The target is a FeoC-type helix-turn-helix domain from an alphaproteobacterial transcriptional regulator. Its site is a mostly helical surface near the N-terminus, with hydrophobic and aromatic side chains alongside basic ones.

Target sequence: MLILELKKYIMEHPRVSLLEITKKFNLSGEQARNMLDHWVERGKLDRFKPTQICGGCKCVNDECLVLSMELYTWNKV

Starting minibinder, 81 residues: DIYYDLIKRAVNLNDLRVMERVKRIVRRAVRGMSRRELERLLRIVERVGDDADREGKGDDENIMFFMADASDIVEDQLAAN

The two are predicted to dock like this:
Amino acid sequence: MLILELKKYIMEHPRVSLLEITKKFNLSGEQARNMLDHWVERGKLDRFKPTQICGGCKCVNDECLVLSMELYTWNKV
Amino acid sequence: DIYYDLIKRAVNLNDLRVMERVKRIVRRAVRGMSRRELERLLRIVERVGDDADREGKGDDENIMFFMADASDIVEDQLAAN
């Protein structure tokens, strides 16, 4: 089951990007975020968005760049 | 196995109320389980997930999130022991 495989992958790889997840599992950014949001809302998963891209430069709408801006770390607590 | 039947039934019914009830049952049950029992229960969760994929249900959001929650309940107890 894909969502269970995704969980296992994130637990094994700290600071995984949304881009890596979409490539590894052949998902769209929307599909991947839908699964990741489930765990973020429950405090199981931390989402990090580097502010430098949004705060220091023009917003880039390239899907690949946006996906690489979101990093995820499984909360072991 | 009773937990396979419970989890499989929640998936087959695809009903959020049944899913919540089964999750409550599993949460209570894991508190009294040994590591060996928890590892067996985790394999049961994985088996129901594999069955859902073979049945073409693996993409259903209710089923996906129910299975993720069931996995979390068991794995959280394993980490606590």

All structures here were predicted, and each verdict on binding was computed from the modelled interface rather than measured.

The starting binder engaged mainly through helix 4. Its Met64, Phe65 and Ala68 gathered around target Ile3, while its acidic Asp69, Asp72, Glu75 and Asp76 met the target's Lys7, Arg42 and Lys44. Each variant was made from the parent sequence, meaning the best design up to that point, and compared with it.

## Variant 1

E75D made the binder more likely to bind, by the model. This helix 4 residue formed a salt bridge with target Lys7 both before and after. The shorter aspartate may have held its charge in place with less flexibility, although the contacts did not explain the gain. The variant became the parent sequence.

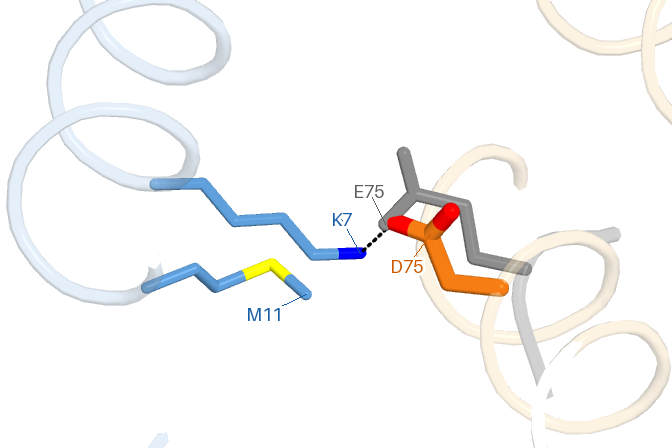
E75D beside target Lys7 and Met11, with the old side chain gray, the new one orange and target residues blue. In every panel, a dashed line is a polar contact in that particular model; the text counts only contacts that most of the models share.

## Variant 2

With E46Q, F65Y and D75R, predicted binding was far less likely. Glutamine at 46 in helix 3 gave up a salt bridge to target Lys8, and Arg75 placed a positive charge beside target Lys7, probably turning attraction into repulsion. Binder Tyr65 kept phenylalanine's contacts with target Ile3 and His38, and its own effect was not isolated. The parent sequence stayed.

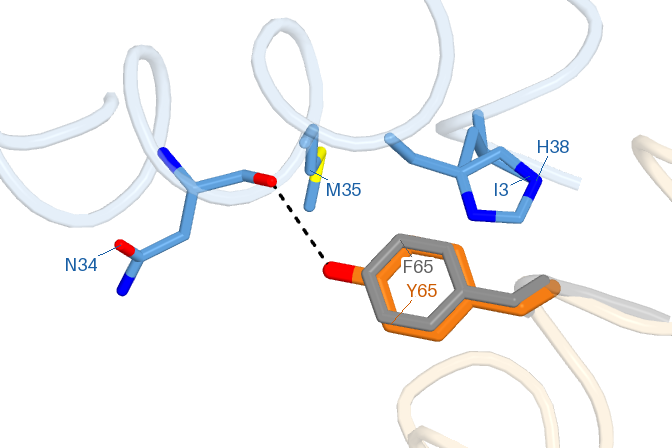
F65Y among target Ile3, Asn34, Met35 and His38.

## Variant 3

A52K, A68P and D76E together were far less likely to bind, by the model, and were dropped. Binder Pro68 still touched target Ile3 and Trp39 and added Leu4, but proline lacks a backbone NH and may have distorted helix 4. Binder Glu76 preserved the salt bridge to target Lys44, while Lys52 in helix 3 found no lasting partner.

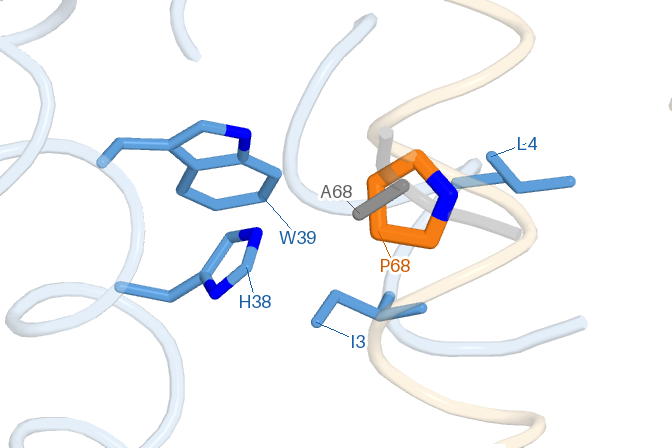
A68P with target Ile3, Leu4, His38 and Trp39.

## Variant 4

Combining D53N, A68H and D69N left binding far less likely in the model, and the variant was discarded. No reliable complex emerged. In the parent sequence, Asp53 of helix 3 hydrogen-bonded to the backbone of target Met1, Ala68 sat against target Ile3 and Trp39, and Asp69 engaged target His38 and Arg42. Crowding by histidine and loss of negative charge were both plausible causes.

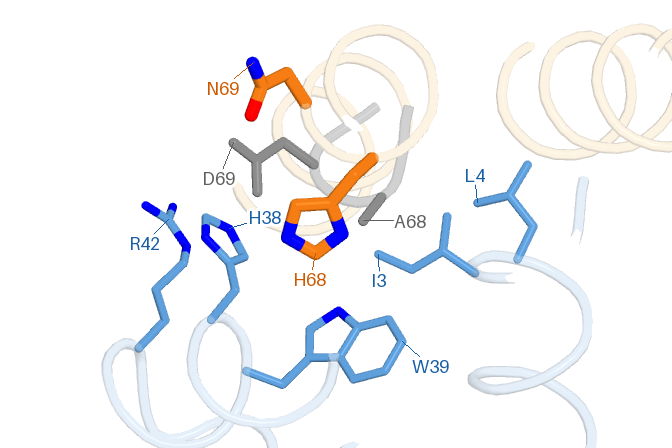
A68H and D69N near target Ile3, His38, Trp39 and Arg42.

## Variant 5

The changes A52V, E61N, I63W and M67Q made predicted binding much less likely and were not kept. Binder Asn61 only grazed target Asn34, where glutamate had made a hydrogen bond, and residue 67 shifted from target Met1 to Leu4. The larger Val52 and Trp63 made no stable contact, and binder Glu46 lost its salt bridge to target Lys8. Any of these losses could have contributed.

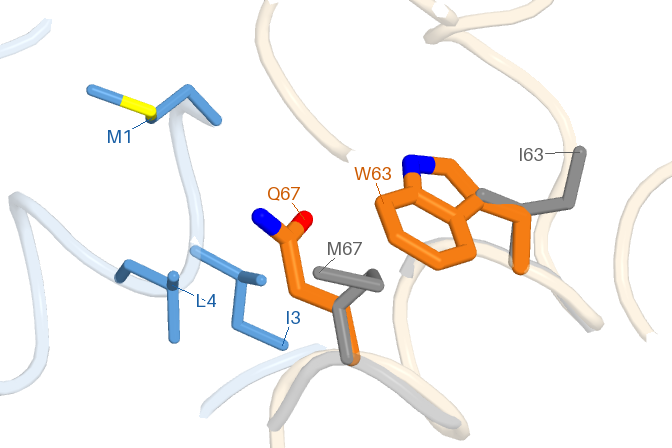
M67Q and I63W beside target Met1, Ile3 and Leu4.

## Variant 6

For G58A, M67Q and D69T, the model found binding far less likely, so the parent sequence stood. The binder could not be placed with confidence. The changes removed a flexible loop glycine, a methionine resting on target Met1 and the aspartate paired with target Arg42, and their effects could not be separated.

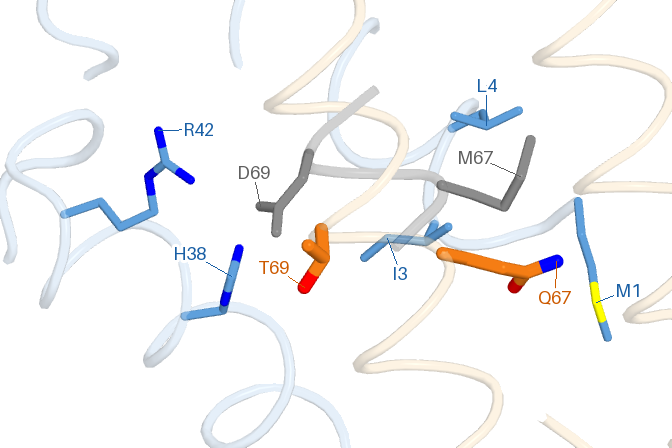
M67Q and D69T with target Met1, Leu4, His38 and Arg42.

## Variant 7

V45I, F65T and D72Y gave a variant far less likely to bind, by the model, which was set aside. Its position on the target was uncertain. Threonine probably could not cover target Ile3, Asn34 and His38 as Phe65 had. Tyrosine replaced an aspartate linked to target Lys7 and Trp39, whereas Val45 in helix 3 had merely brushed target Leu4.

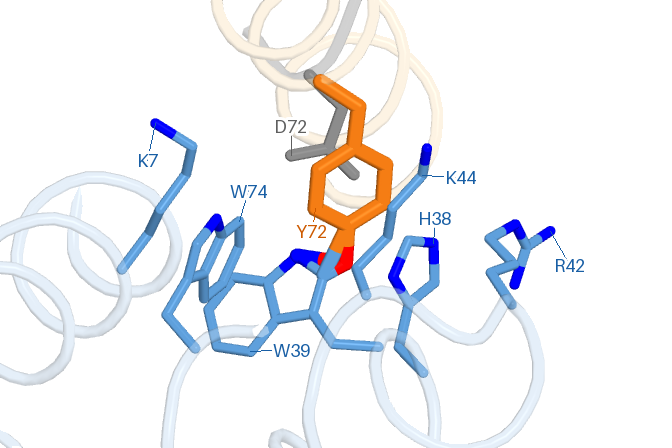
D72Y near target Lys7, Trp39, Lys44 and Trp74.

## Variant 8

After V45A, E61P, A68G and D72N, modelled binding was far less likely, and none was carried forward. There was no dependable complex to inspect. Proline and glycine may both have destabilized helix 4. Glycine also removed the methyl group facing target Ile3 and Trp39, and Asn72 lacked the charge that had paired with target Lys7.

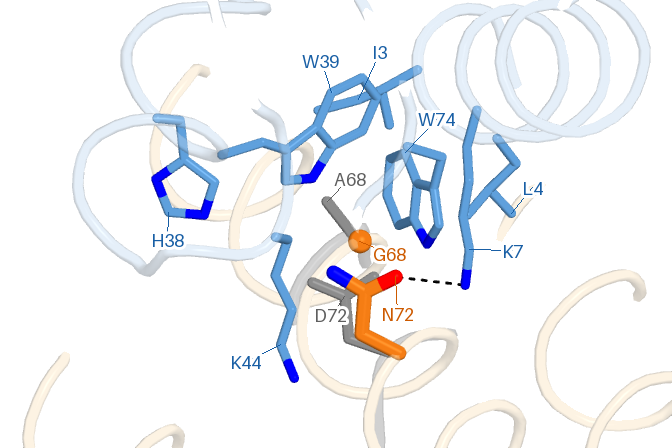
D72N and A68G with target Ile3, Lys7, Trp39 and Lys44.

## Variant 9

F65D alone made the design far less likely to bind, by the model, and was rejected. The ring had lain against target Ile3, Asn34 and His38, while aspartate offered only a hydrogen bond to His38. Nearby binder residues picked up contacts, but these apparently could not replace the large hydrophobic surface.

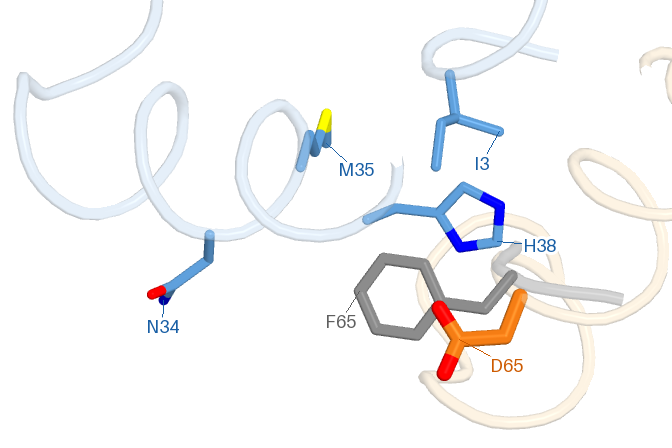
F65D facing target Ile3, Asn34, Met35 and His38.

## Variant 10

With L13Q, E61Q and D72T, the design was predicted more likely to bind, and it became the parent sequence. Binder Thr72 exchanged aspartate's links to target Lys7 and Trp39 for contact with Lys44, and binder Asp75 now also touched target Met11. Gln61 kept the hydrogen bond to target Asn34, and Gln13 in helix 1 stayed out of the interface.

Binder Asp69 also lost its salt bridge to target Arg42, so some charge pairs seemed dispensable. No single change could be credited.

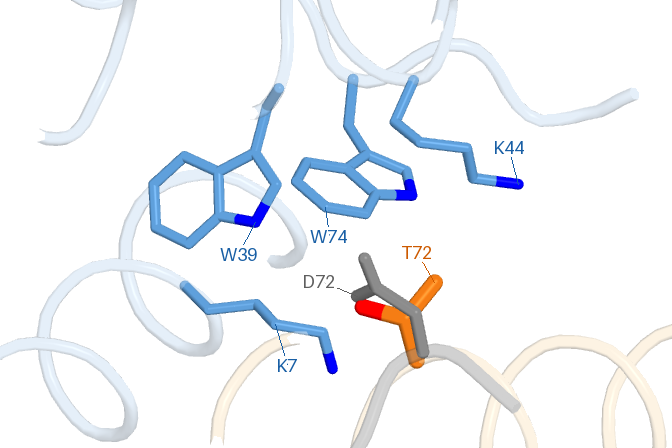
D72T beside target Lys7, Trp39, Lys44 and Trp74.

## Variant 11

The single change G49N made predicted binding far less likely, so glycine was retained. Gly49 in helix 3 had scarcely reached target Met1. Asparagine touched target Met1 and Leu4 and hydrogen-bonded to the Met1 backbone, while binder Asp53 lost its own bond to that backbone. The added side chain may have displaced a more favorable arrangement.

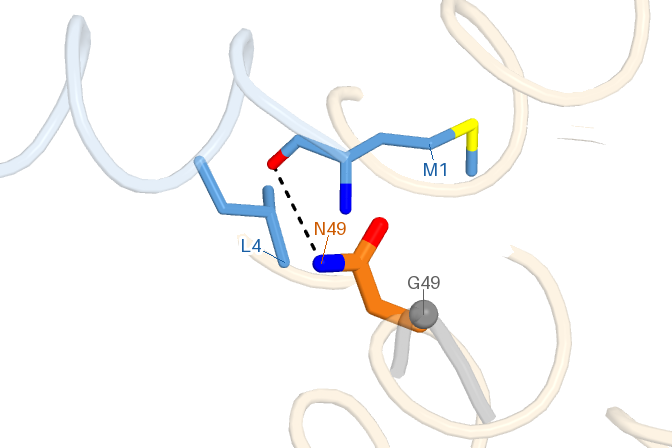
G49N next to target Met1 and Leu4.

## Variant 12

E46D, I63F, F65H and A68Y were together far less likely to bind, by the model, and were not adopted. The prediction gave no trustworthy placement. Tyrosine may have been too large for alanine's space against target Ile3 and Trp39, and histidine made position 65 more polar. The acid paired with target Lys8 was also shortened.

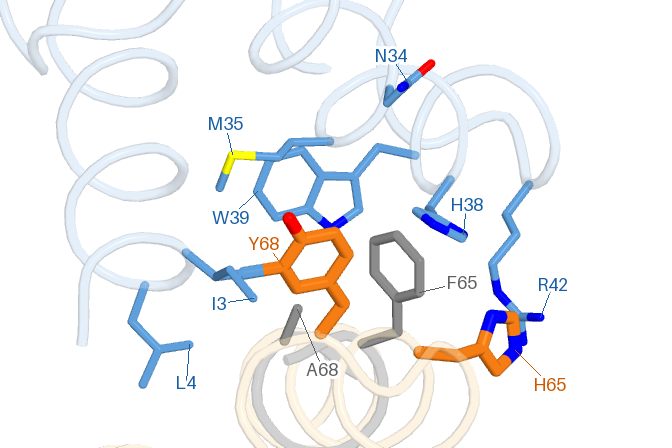
A68Y and F65H among target Ile3, Asn34, His38 and Trp39.

## Variant 13

Introducing A68I, S71P, D75F and D76E sharply lowered the modelled likelihood of binding, leaving the parent sequence in place. With no reliable complex, only the old contacts offered clues. Binder Ser71 and Asp75 had both made polar links to target Lys7, which neither new side chain could supply. Proline may also have bent helix 4, and isoleucine added bulk at 68.

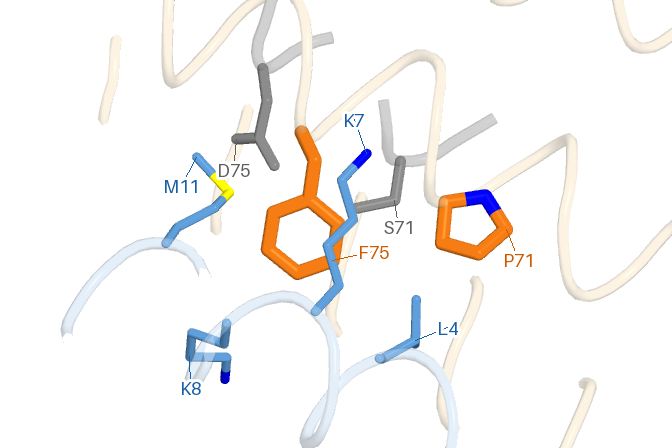
D75F and S71P with target Leu4, Lys7, Lys8 and Met11.

## Variant 14

The variant carrying V45I, I63F and D75N was far less likely to bind in the model and was dropped. Its binding orientation was unresolved. Neutral Asn75 could not keep the salt bridge to target Lys7, a plausible cause, though the enlarged residues at 45 and 63, near target Leu4 and Met1, may also have mattered.

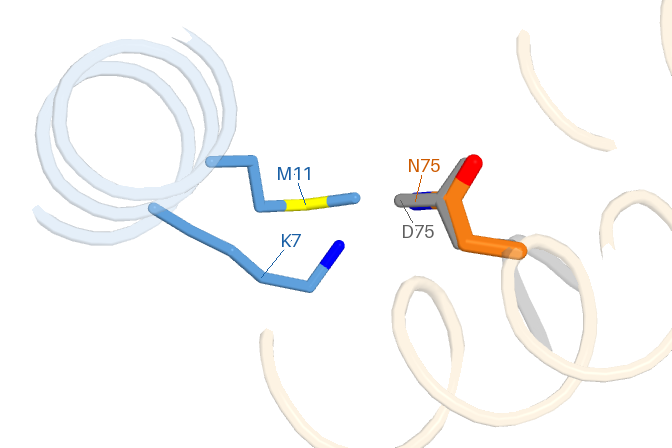
D75N near target Lys7 and Met11, with the variant laid onto the earlier design's pose.

## Variant 15

D1S, I25T, M64K and S71A made binding more likely, by the model, and all entered the parent sequence. Binder Lys64 kept methionine's contact with target Ile3 and hydrogen-bonded to target Asn34, a bond that binder Gln61 gave up. Lysine's long carbon chain and polar tip seemed suited to this mixed surface. Binder Phe65 also reached target Met35.

Ala71 lost serine's hydrogen bond to target Lys7, and binder positions 1 and 25 had no persistent target contact. The source of the gain was not isolated.

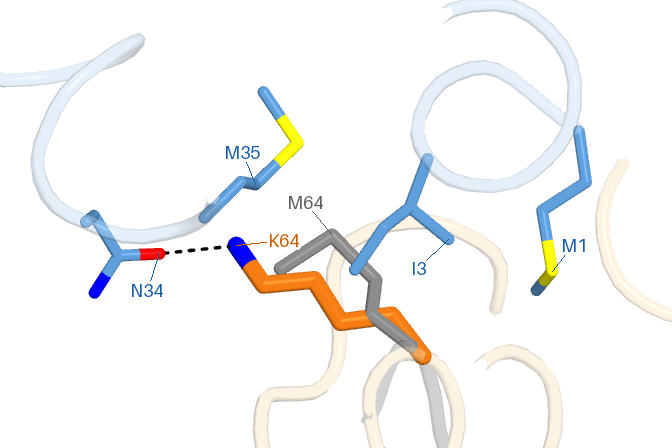
M64K beside target Met1, Ile3, Asn34 and Met35.

## Variant 16

With L16P, G58A and F65M, the model judged binding far less likely, and the parent sequence held. Binder Met65 touched only target His38, giving up Ile3, Asn34 and Met35, and binder Lys64 lost its hydrogen bond to target Asn34. Pro16 lay outside the interface but may have disturbed helix 2.

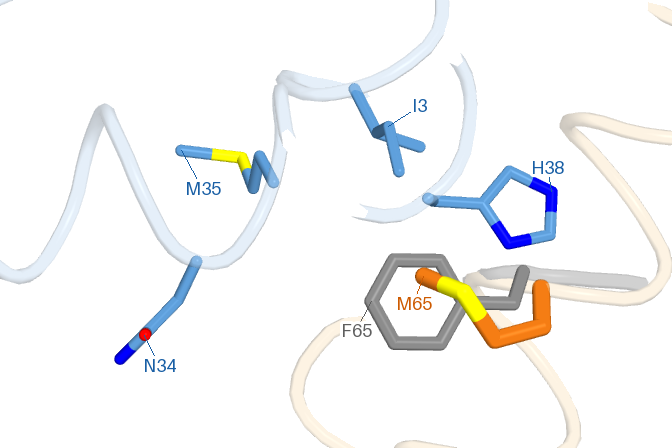
F65M with target Ile3, Asn34, Met35 and His38.

## Variant 17

On its own, F65L left the design far less likely to bind, by the model, and it was not kept. Like methionine, leucine retained only the contact with target His38, and binder Lys64 again lost its bond to target Asn34. Hydrophobicity alone appeared insufficient, suggesting that the ring's reach and flat shape mattered.

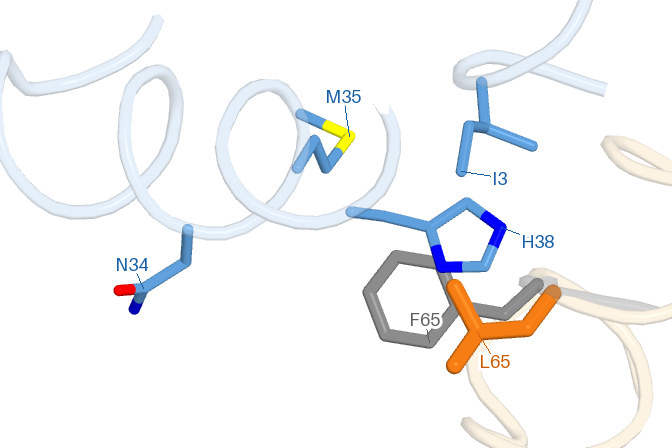
F65L among target Ile3, Asn34, Met35 and His38.

## The resulting design

Variant 15 was the best overall, with a confidently predicted interface, and was far more likely to bind than the starting design, by the model. It carried D1S, L13Q, I25T, E61Q, M64K, S71A, D72T and E75D.

Final sequence: SIYYDLIKRAVNQNDLRVMERVKRTVRRAVRGMSRRELERLLRIVERVGDDADREGKGDDQNIKFFMADAATIVDDQLAAN

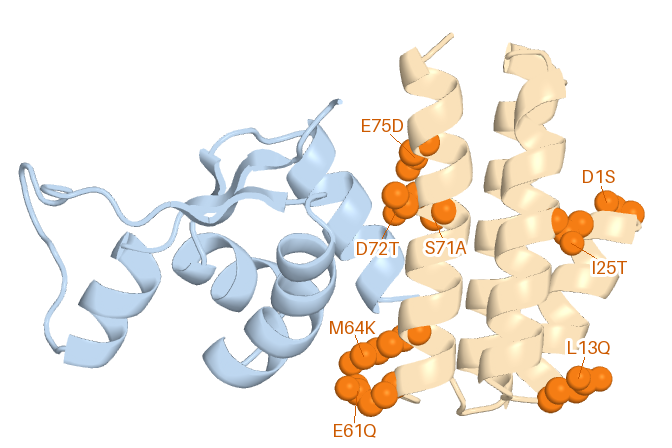
The final complex, with the target pale blue, the binder pale orange and side chains that differ from the start as orange spheres.

## What the predictions favored

The predictions favored an unbroken helix 4 with phenylalanine at 65, spanning target Ile3, Asn34, Met35 and His38, and alanine at 68 against target Ile3 and Trp39. The case for Phe65 rested on single changes, while Ala68 was only replaced in combinations. Binder Met67 and Asp53 held target Met1, with Gly49 apparently leaving it room.

Around this core, the favored design had acids at 46, 75 and 76, facing target Lys8, Lys7 and Lys44 respectively, with aspartate preferred to glutamate at 75. Binder Lys64 and Asp69 supplied hydrogen bonds to target Asn34 and His38, while small neutral side chains were accepted at 71 and 72.

The predictions argued most directly against aspartate or leucine at 65 and asparagine at 49. On the weaker evidence of combined changes, they also disfavored bulk at 68, proline within helices and a neutral or positive side chain at 75.